# Reshaping a minibinder against CheY, swap by swap

The target is the chemotaxis protein CheY from Geobacteraceae: MGGNFVVKRRVLIVDDTADIRLMLRYLIERENYEIVAEAADGVEAVERFFECRPDITIMDIDLPFKSGVQAAREILSRNGGARIIFCSGTAKHQELSELGSGGELPSFIRKPFLPAQLYRAMDMQC

The starting design is a 90-residue minibinder: MEGEEEVEELEEEEEEVSKEIDARFRRYRAMVVAHYRAQGKEEVSIPLVHGFDVRELTDPALRREFLRIYREILRLLRRLQRLAERRARR

A model of the two together, with the target as the first chain:
């Protein structure tokens, strides 16, 4: 009989603010998740996504070089099943609705956030 | 100081800092819950799912305290990172 493996969900965090990445790391690594990569801009975000193929991507919208929405659009165009959770202080809902392909709209968390908001978004896959 | 004792000391400090971080998250949550209950909302969990905008706090004193707590969390997280880095180097 094969053993049961505890498989940690693999997470990519994208935010240009180091303090926010520290907070996400603290909250995420305390639960059954593994941070497999971090990125500080939208170009790096796309590169890391396809390098590590995460289960969940937590994406800031206001990123240098390529916005989080532009990065998500590029990721979704090549992987329509990608799970992207936006985490931003200035996000506009209209801009996010344009990413509605693939059957599910991306989740959104406004900064500053509570731990429960993050965990619910990460676990909201019915 | 022996490396073993220093690692244990740093681990204890990290735990203390983590408890302080968790306490501040609890206080932050209590303030959010109180704000929505004062508005007669029975579905307090809705802001916890979709986020909370600090501009929704109509009391300026609450907004200032909320932001102060959040800044304290960030400061504690930076301290925790520095402690973890010291422990890793021994």
């Amino acid at each position: 009989m094969g053993g049961n493996f505890v498989v940690k969900r693999r997470v990519l965090i994208v935010d240009d603010t180091a303090d926010i990445r520290l907070m996400l790391r603290y909250l995420i690594e305390r639960e059954n998740y593994e941070i497999v990569a971090e990125a500080a801009d939208g170009v790096e975000a796309v590169e890391r996504f396809f390098e590590c193929r995460p289960d969940i991507t937590i994406m800031d919208i206001d990123l240098p070089f390529k916005s989080g929405v532009q990065a998500a659009r590029e990721i979704l165009s090549r992987n329509g099943g990608a799970r992207i959770i936006f985490c931003s202080g200035t996000a506009k809902h209209q801009e996010l609705s344009e990413l509605g392909s693939g059957g599910e709209l991306p989740s959104f968390i406004r900064k500053p956030f509570l731990p429960a908001q993050l965990y619910r978004a990460m676990d909201m896959q019915c | 100081m022996e490396g073993e004792e220093e690692v244990e000391e740093l681990e204890e400090e990290e735990e203390e800092v983590s408890k302080e971080i968790d306490a501040r998250f609890r206080r932050y949550r209590a303030m959010v819950v109180a704000h929505y209950r004062a508005q007669g909302k029975e579905e307090v969990s809705i802001p916890l799912v979709h986020g909370f905008d600090v501009r929704e706090l109509t009391d300026p004193a609450l907004r200032r305290e909320f932001l102060r707590i959040y800044r304290e969390i960030l400061r504690l997280l930076r301290r925790l990172q520095r402690l973890a880095e010291r422990r890793a180097r021994r």

One side of the target site is helical, with greasy L22, M23 and L27, aromatic Y26, and charged D19 and R30. The other runs from R110, on a strand, through a loop carrying P112, F113 and L114, into a helix with P115, A116, Q117 and R120. The binder meets this surface with three helices and a loop.

All structures and binding effects here are computed; none was measured.

## Trial 1: F52->V + Y70->W

Binder loop residue F52 grazes target R110, P112 and Q117, while Y70, on helix 3, rests on M23 and P112. The pair of swaps seems to hurt predicted binding. W70 adds target F113 to its neighbors, but V52 only brushes P112, and binder S18 and L48 lose contacts. The larger ring may nudge the interface out of register.

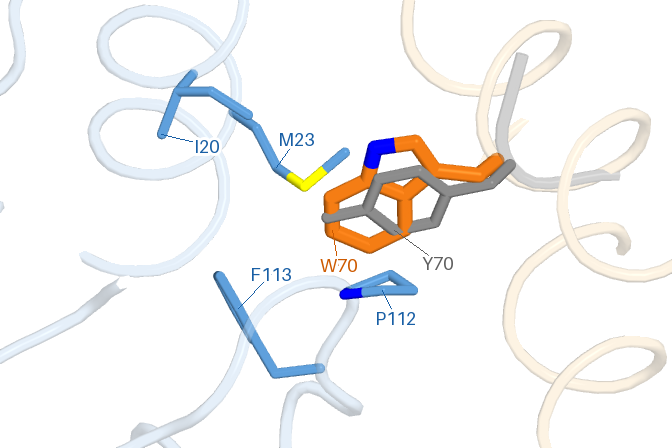
Y70->W beside target I20, M23, P112 and F113, with the old side chain gray, the new one orange and target residues blue. These views use one predicted model apiece and draw its polar contacts as dashes; some don't hold up in repeat predictions, and the text doesn't count them.

## Trial 2: I21->M + R29->M + G51->H

On binder helix 1, I21 leans on target Y26 and R29 on L114. G51, on helix 2, skims R110 and Q117. Built from the best design so far, this variant is predicted to be a much weaker binder. It has no reliable placement on the target, so the contacts cannot say which swap matters.

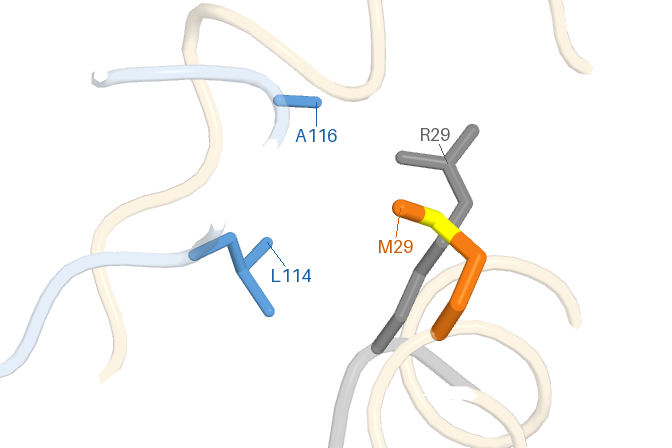
R29->M with target L114 and A116.

## Trial 3: R29->P + R78->F

Binder R29 sits against target L114, and R78, on helix 3, forms a salt bridge with D19. Against the best design so far, the variant loses on predicted affinity. F78 touches target D19 and L22 but cannot pair with a charge. P29 lets go of L114, and binder P47, L48 and V49 lose contacts too. Proline may also distort helix 1.

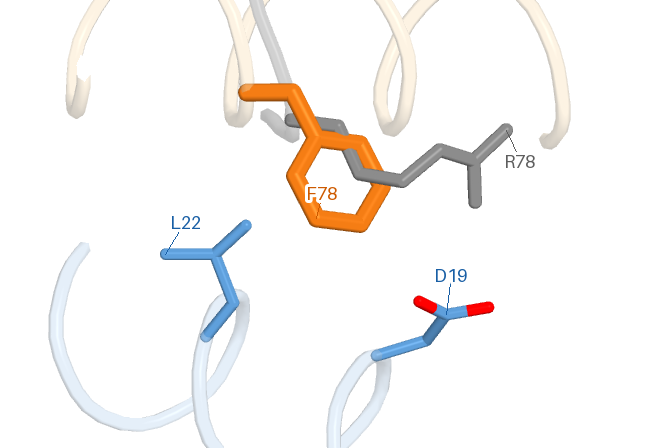
R78->F with target D19 and L22.

## Trial 4: L74->V + L77->F + R78->L

These binder residues line helix 3: L74 touches target D19 and M23, L77 nestles among L22, M23 and Y26, and R78 pairs with D19. The variant's computed affinity is far lower, and no dependable pose emerges. Reshaping two fitted leucines while removing a salt bridge plausibly asks too much of one patch.

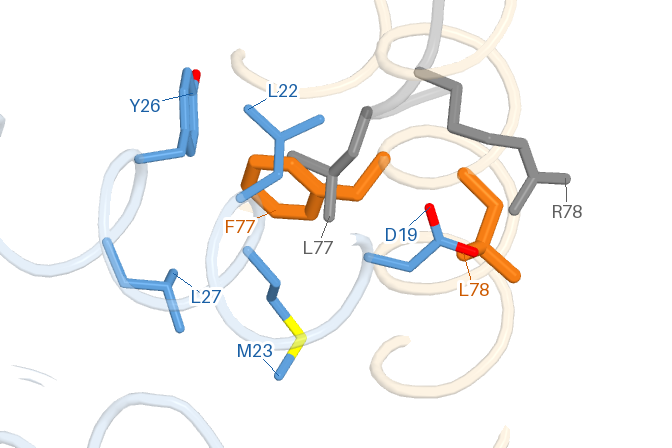
L77->F + R78->L with target D19, L22, M23, Y26 and L27.

## Trial 5: G51->Q + E56->W

Binder G51 and loop residue E56 both lightly touch target R110, and G51 also grazes Q117. Carrying these swaps, the binder is predicted to underperform badly. Its pose shifts, Q51 merely brushes target F108, and W56 finds no lasting partner. Binder S18, L48 and V49 lose contacts, perhaps because the added bulk does not fit the original arrangement.

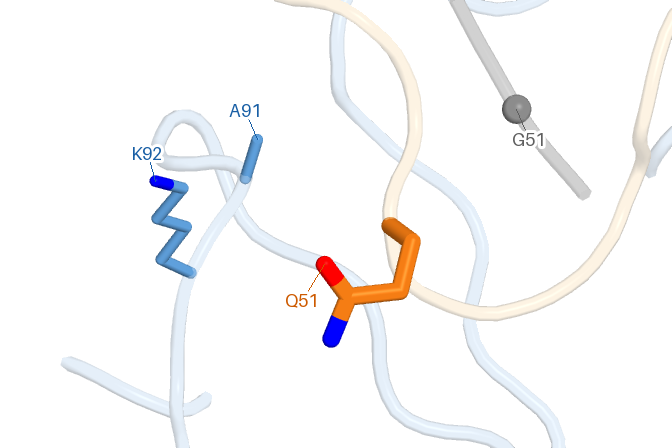
G51->Q with target A91 and K92, the old binder laid onto the new pose.

## Trial 6: R29->K + V49->L + D53->E

Binder R29 touches target L114, V49 lies against R120, and loop residue D53 makes a salt bridge with R110. These conservative swaps seem to hurt modelled binding. K29 only grazes L114, L49 and E53 hold no contact, and binder F25 slips off target M23. Glutamate keeps the charge but not the bridge, suggesting that length matters too.

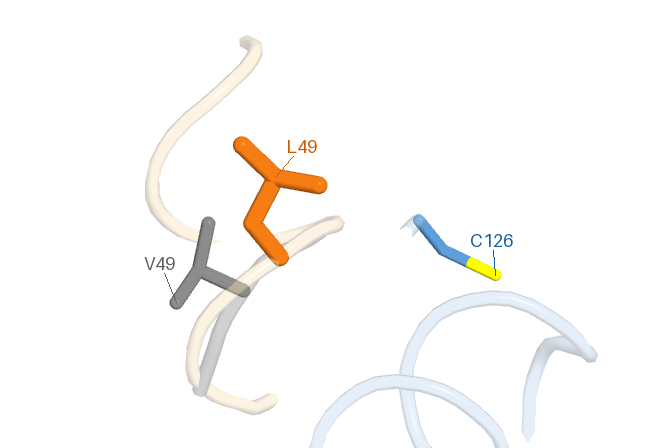
V49->L with target C126, the old binder laid onto the new pose.

## Trial 7: F25->V + P47->I + R78->H

Binder F25, on helix 1, bridges target M23, L27 and P115. P47 makes a backbone hydrogen bond to Q117, and R78 pairs with D19. The resulting variant is expected to bind far more weakly, and it has no trustworthy pose. Valine is probably too small to span F25's patch, and histidine, usually neutral, is a poor stand-in for arginine.

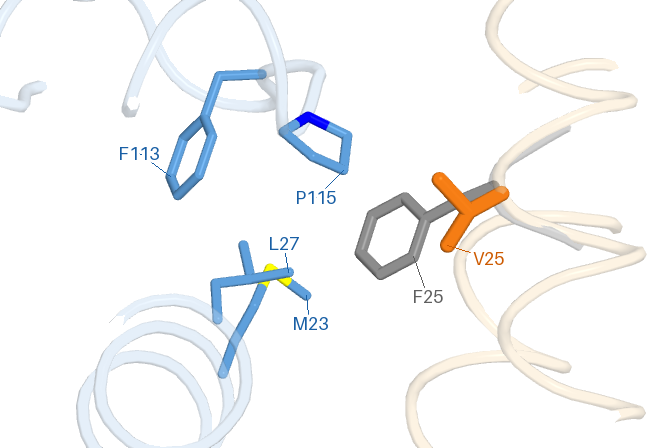
F25->V with target M23, L27, F113 and P115, the variant laid onto the earlier design's pose.

## Trial 8: I21->M + F52->K

Binder I21 rests on target Y26, and F52 sits loosely by R110, P112 and Q117. Against the best design so far, this pair loses heavily on predicted affinity, leaving its placement uncertain. Lysine near target R110 could be repelled, but I21->M also featured in trial 2, so either swap may be responsible.

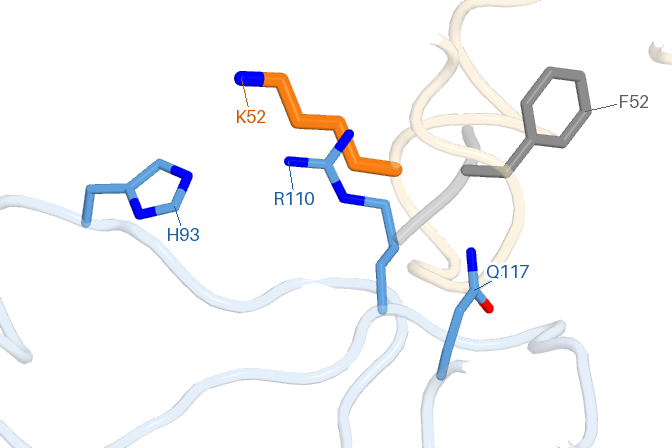
F52->K with target H93, R110 and Q117, the variant laid onto the earlier design's pose.

## Trial 9: H50->N + G51->K

On binder helix 2, H50 skims target F108 and R110, and G51 skims R110 and Q117. Predicted affinity comes out far lower, with no credible pose. Histidine, glutamine and lysine at binder position 51 have now all accompanied large losses. Glycine's small size or backbone freedom may matter, though it is never swapped alone.

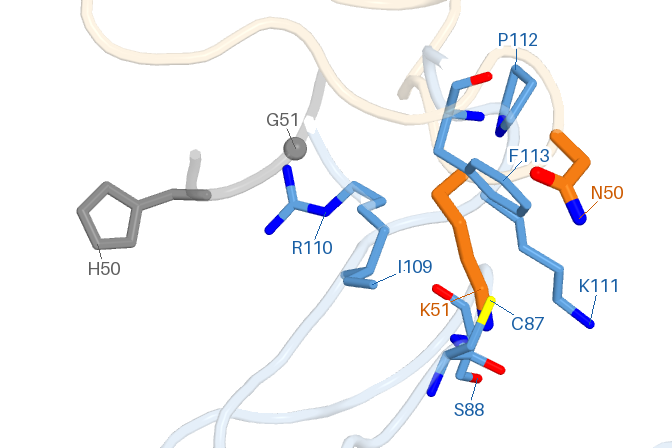
H50->N + G51->K near target R110, K111, P112 and F113, the variant laid onto the earlier design's pose.

## Trial 10: Y70->N + L74->G

Binder Y70 and L74 flank target M23, with Y70 also reaching P112 and L74 reaching D19. With both swapped, the binder underperforms the best design so far in modelled binding. Neither new residue keeps a contact, and binder L48, V49 and R78 lose packing. The likely cost is the greasy cover stripped from target M23.

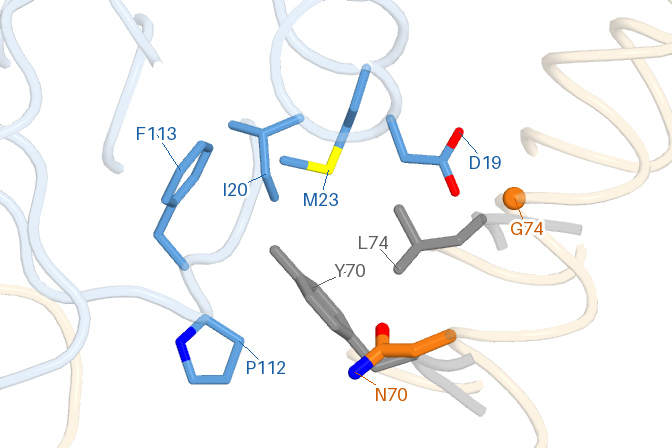
Y70->N + L74->G with target D19, I20, M23, P112 and F113.

## Trial 11: D53->P + R78->I

Binder D53 and R78 each form a salt bridge, with target R110 and D19 respectively. The change seems to hurt predicted binding severely, and the binder cannot be placed with confidence. Neither proline nor isoleucine carries a charge, so the loss of pairings on both sides of the site is a plausible cause.

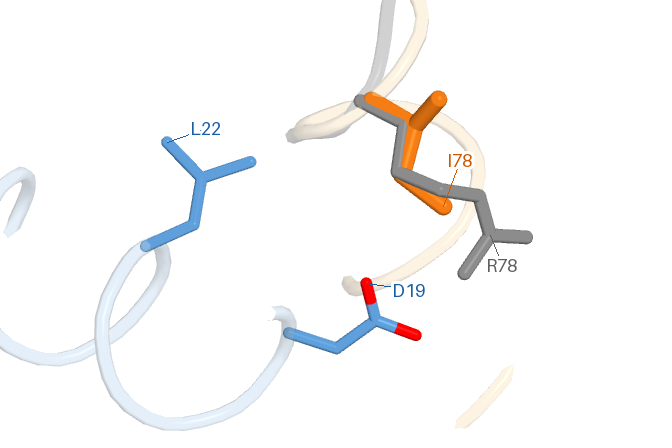
R78->I with target D19 and L22.

## Trial 12: I21->Y + L74->F

Binder I21 lies on target Y26, and L74 on D19 and M23. Built from the best design so far, this variant is computed to be a much weaker binder, without a reliable pose. Aromatic rings may crowd spaces that suit smaller branched side chains, although no contacts are available to confirm it.

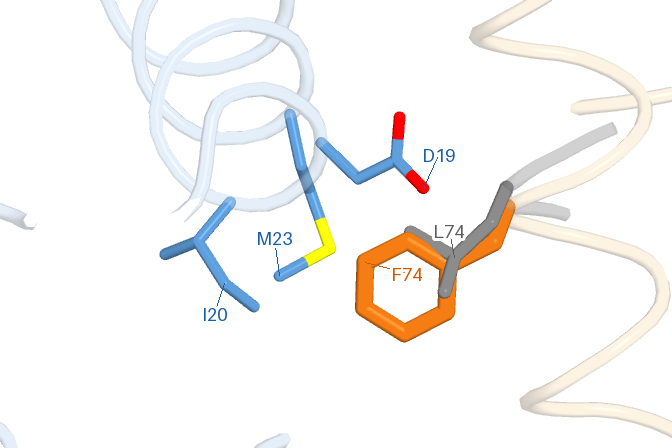
L74->F with target D19, I20 and M23.

## Trial 13: F25->M + Y28->L + L74->R

Binder F25 spans target M23, L27 and P115, and L74 touches D19 and M23. Y28, on helix 1, hydrogen-bonds to the P112 backbone and lies against F113 and L114. The variant loses by a wide margin on predicted affinity.

The pose moves: M25 touches target Y26 and L27, L28 only grazes L114, and R74 bridges to D19 but leaves M23. Binder R29, P47 and L48 lose contacts. The new salt bridge apparently cannot make up for so much lost packing.

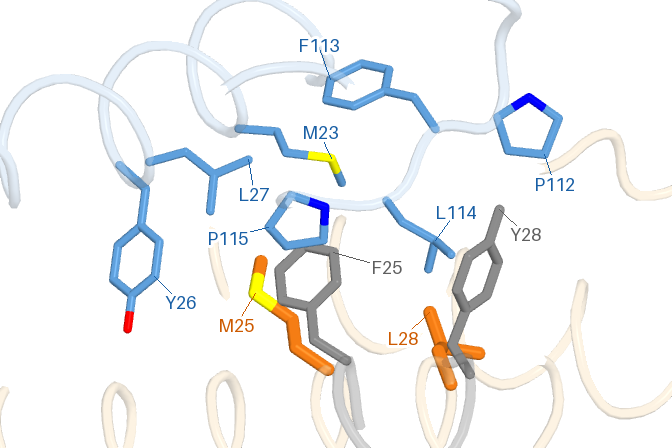
F25->M + Y28->L with target M23, Y26, L27, P112, F113, L114 and P115.

## Trial 14: L48->M + H50->Y + A84->K

On binder helix 2, L48 touches target L114 and H50 brushes F108 and R110. A84, on helix 3, has no regular partner. Predicted affinity is higher, so this becomes the best design so far and all three swaps carry forward.

Y50 settles against target A116, Q117 and R120, with a backbone hydrogen bond to Q117, taking over ground that binder P47 and V49 give up. Binder R55 gains a hydrogen bond to the target K111 backbone. M48 and K84 make no lasting contact, so tyrosine's broad ring is the likeliest contributor, though it is not tested alone.

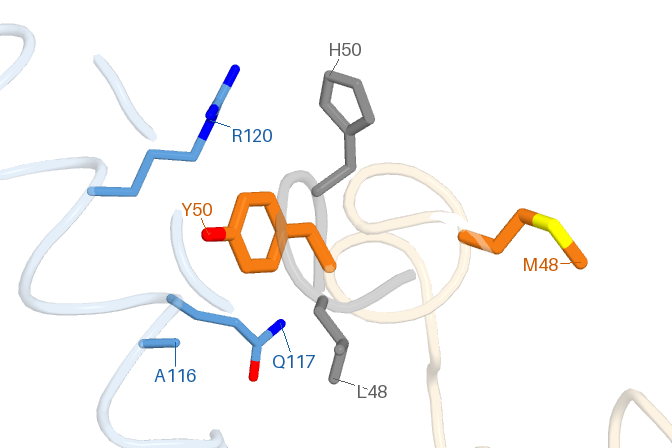
L48->M + H50->Y with target A116, Q117 and R120, the old binder laid onto the new pose.

## Trial 15: R55->D + Q81->H

Binder loop residue R55 hydrogen-bonds to the backbone of target G89 and K111, and sits near the like charge of R110. Q81, on helix 3, touches L22. This binder outperforms the best design so far in computed binding, and both swaps are kept.

D55 forms a salt bridge with target R110, while H81 stays on L22. Binder V32 and F66 regain packing on target L114 and P112 respectively. Turning repulsion into attraction probably outweighs the lost hydrogen bonds, although H81 may contribute.

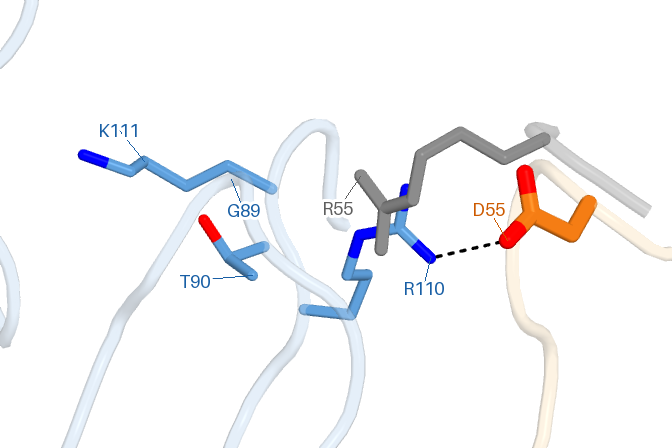
R55->D with target G89, T90, R110 and K111.

## Trial 16: R29->I + I73->M

Binder R29 now only skims target L114, and I73, on helix 3, skims M23. The swaps seem to hurt predicted binding, and neither is kept. I29 and M73 graze the same partners as before, so the contacts do not explain the loss.

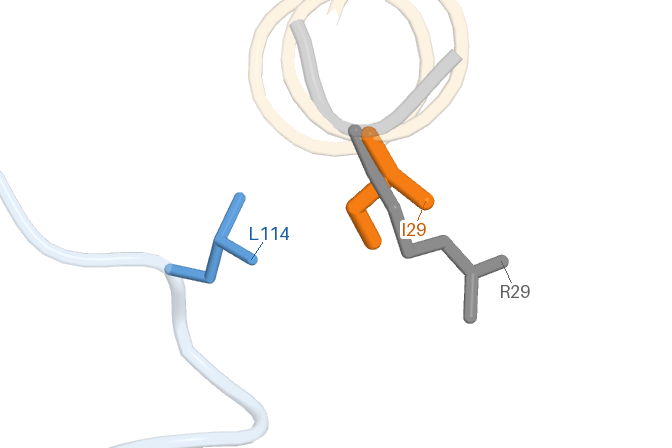
R29->I with target L114.

## Trial 17: I21->T + V32->Y

On binder helix 1, I21 rests on target Y26 and V32 on L114. This variant is predicted to be far weaker than the best design so far. Both new residues keep those partners, but binder Y50 loses target A116, and Y50 and F52 lose their backbone hydrogen bonds to Q117. Bulky Y32 may push that region away, while polar T21 may suit Y26 less well.

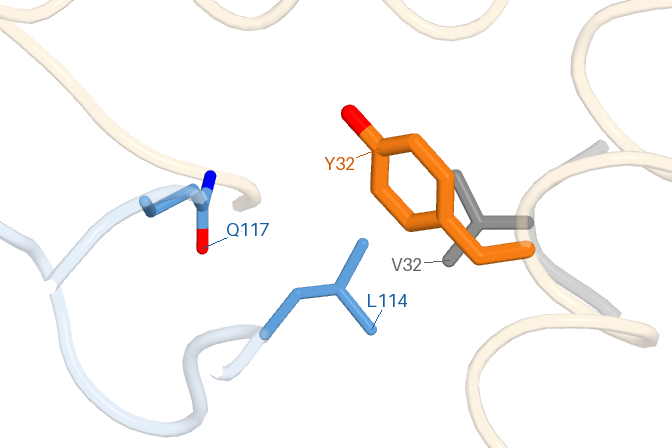
V32->Y with target L114 and Q117.

## Trial 18: Y28->L + P47->Q

By now, binder Y28 packs only against target L114, and P47 has no lasting contact. The variant wins on predicted affinity, and both swaps are kept.

L28 grazes target L114, Q47 grazes R120, and binder F66 gains packing on L114. The smaller leucine may make room for F66, though these light contacts explain little. Y28->L also appeared in trial 13's large loss, so its value may depend on the accompanying swaps or on Y28 having already lost its hydrogen bond.

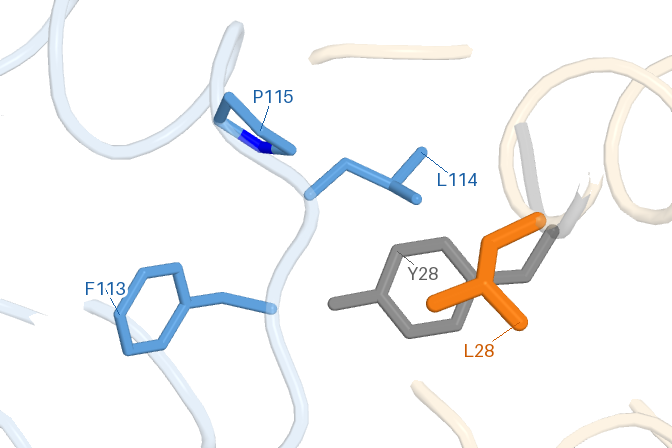
Y28->L with target F113, L114 and P115.

## The resulting design

The best design overall comes from trial 18: MEGEEEVEELEEEEEEVSKEIDARFRRLRAMVVAHYRAQGKEEVSIQMVYGFDVDELTDPALRREFLRIYREILRLLRRLHRLKERRARR

It carries Y28->L + P47->Q + L48->M + H50->Y + R55->D + Q81->H + A84->K. It is predicted to bind far better than the starting design, with a confidently modelled interface.

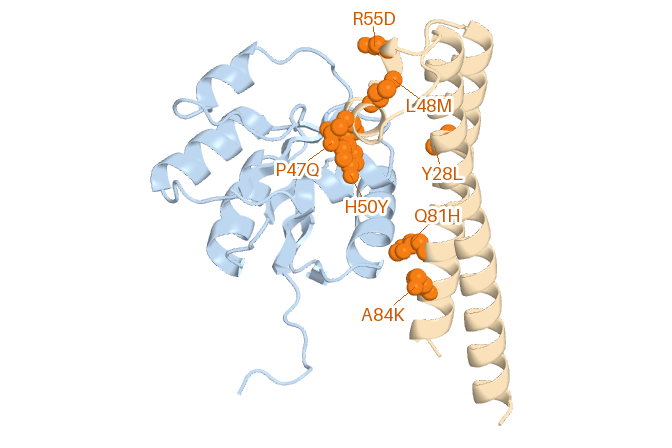
The whole final complex, with the target pale blue, the binder pale orange and side chains that differ from the start as orange spheres.

## What this target wants

The predictions favor a closely fitted hydrophobic core. Binder F25 and Y70 supply rings that link target M23 to P115 and P112. Binder I21, L74, L77 and L80 supply medium-sized greasy side chains around M23 and Y26, with H81 on L22. Target L114 is covered by a small V32 and an aromatic F66.

Around that core, the predictions favor complementary charges: binder D22 for target R30, R78 for D19, and D53 and D55 for R110. They also favor tyrosine at binder position 50, against target A116 and R120, with the backbones of Y50 and F52 hydrogen-bonding to Q117. Binder S18 and D22 add hydrogen bonds to target Y26.

They disfavor positive charge near target R110, removing the salt bridges, and uncovering M23. On the binder, they argue against replacing I21, G51 or L74, enlarging V32, or putting proline in helix 1. Because every trial combines swaps, each of these single-position lessons remains an inference.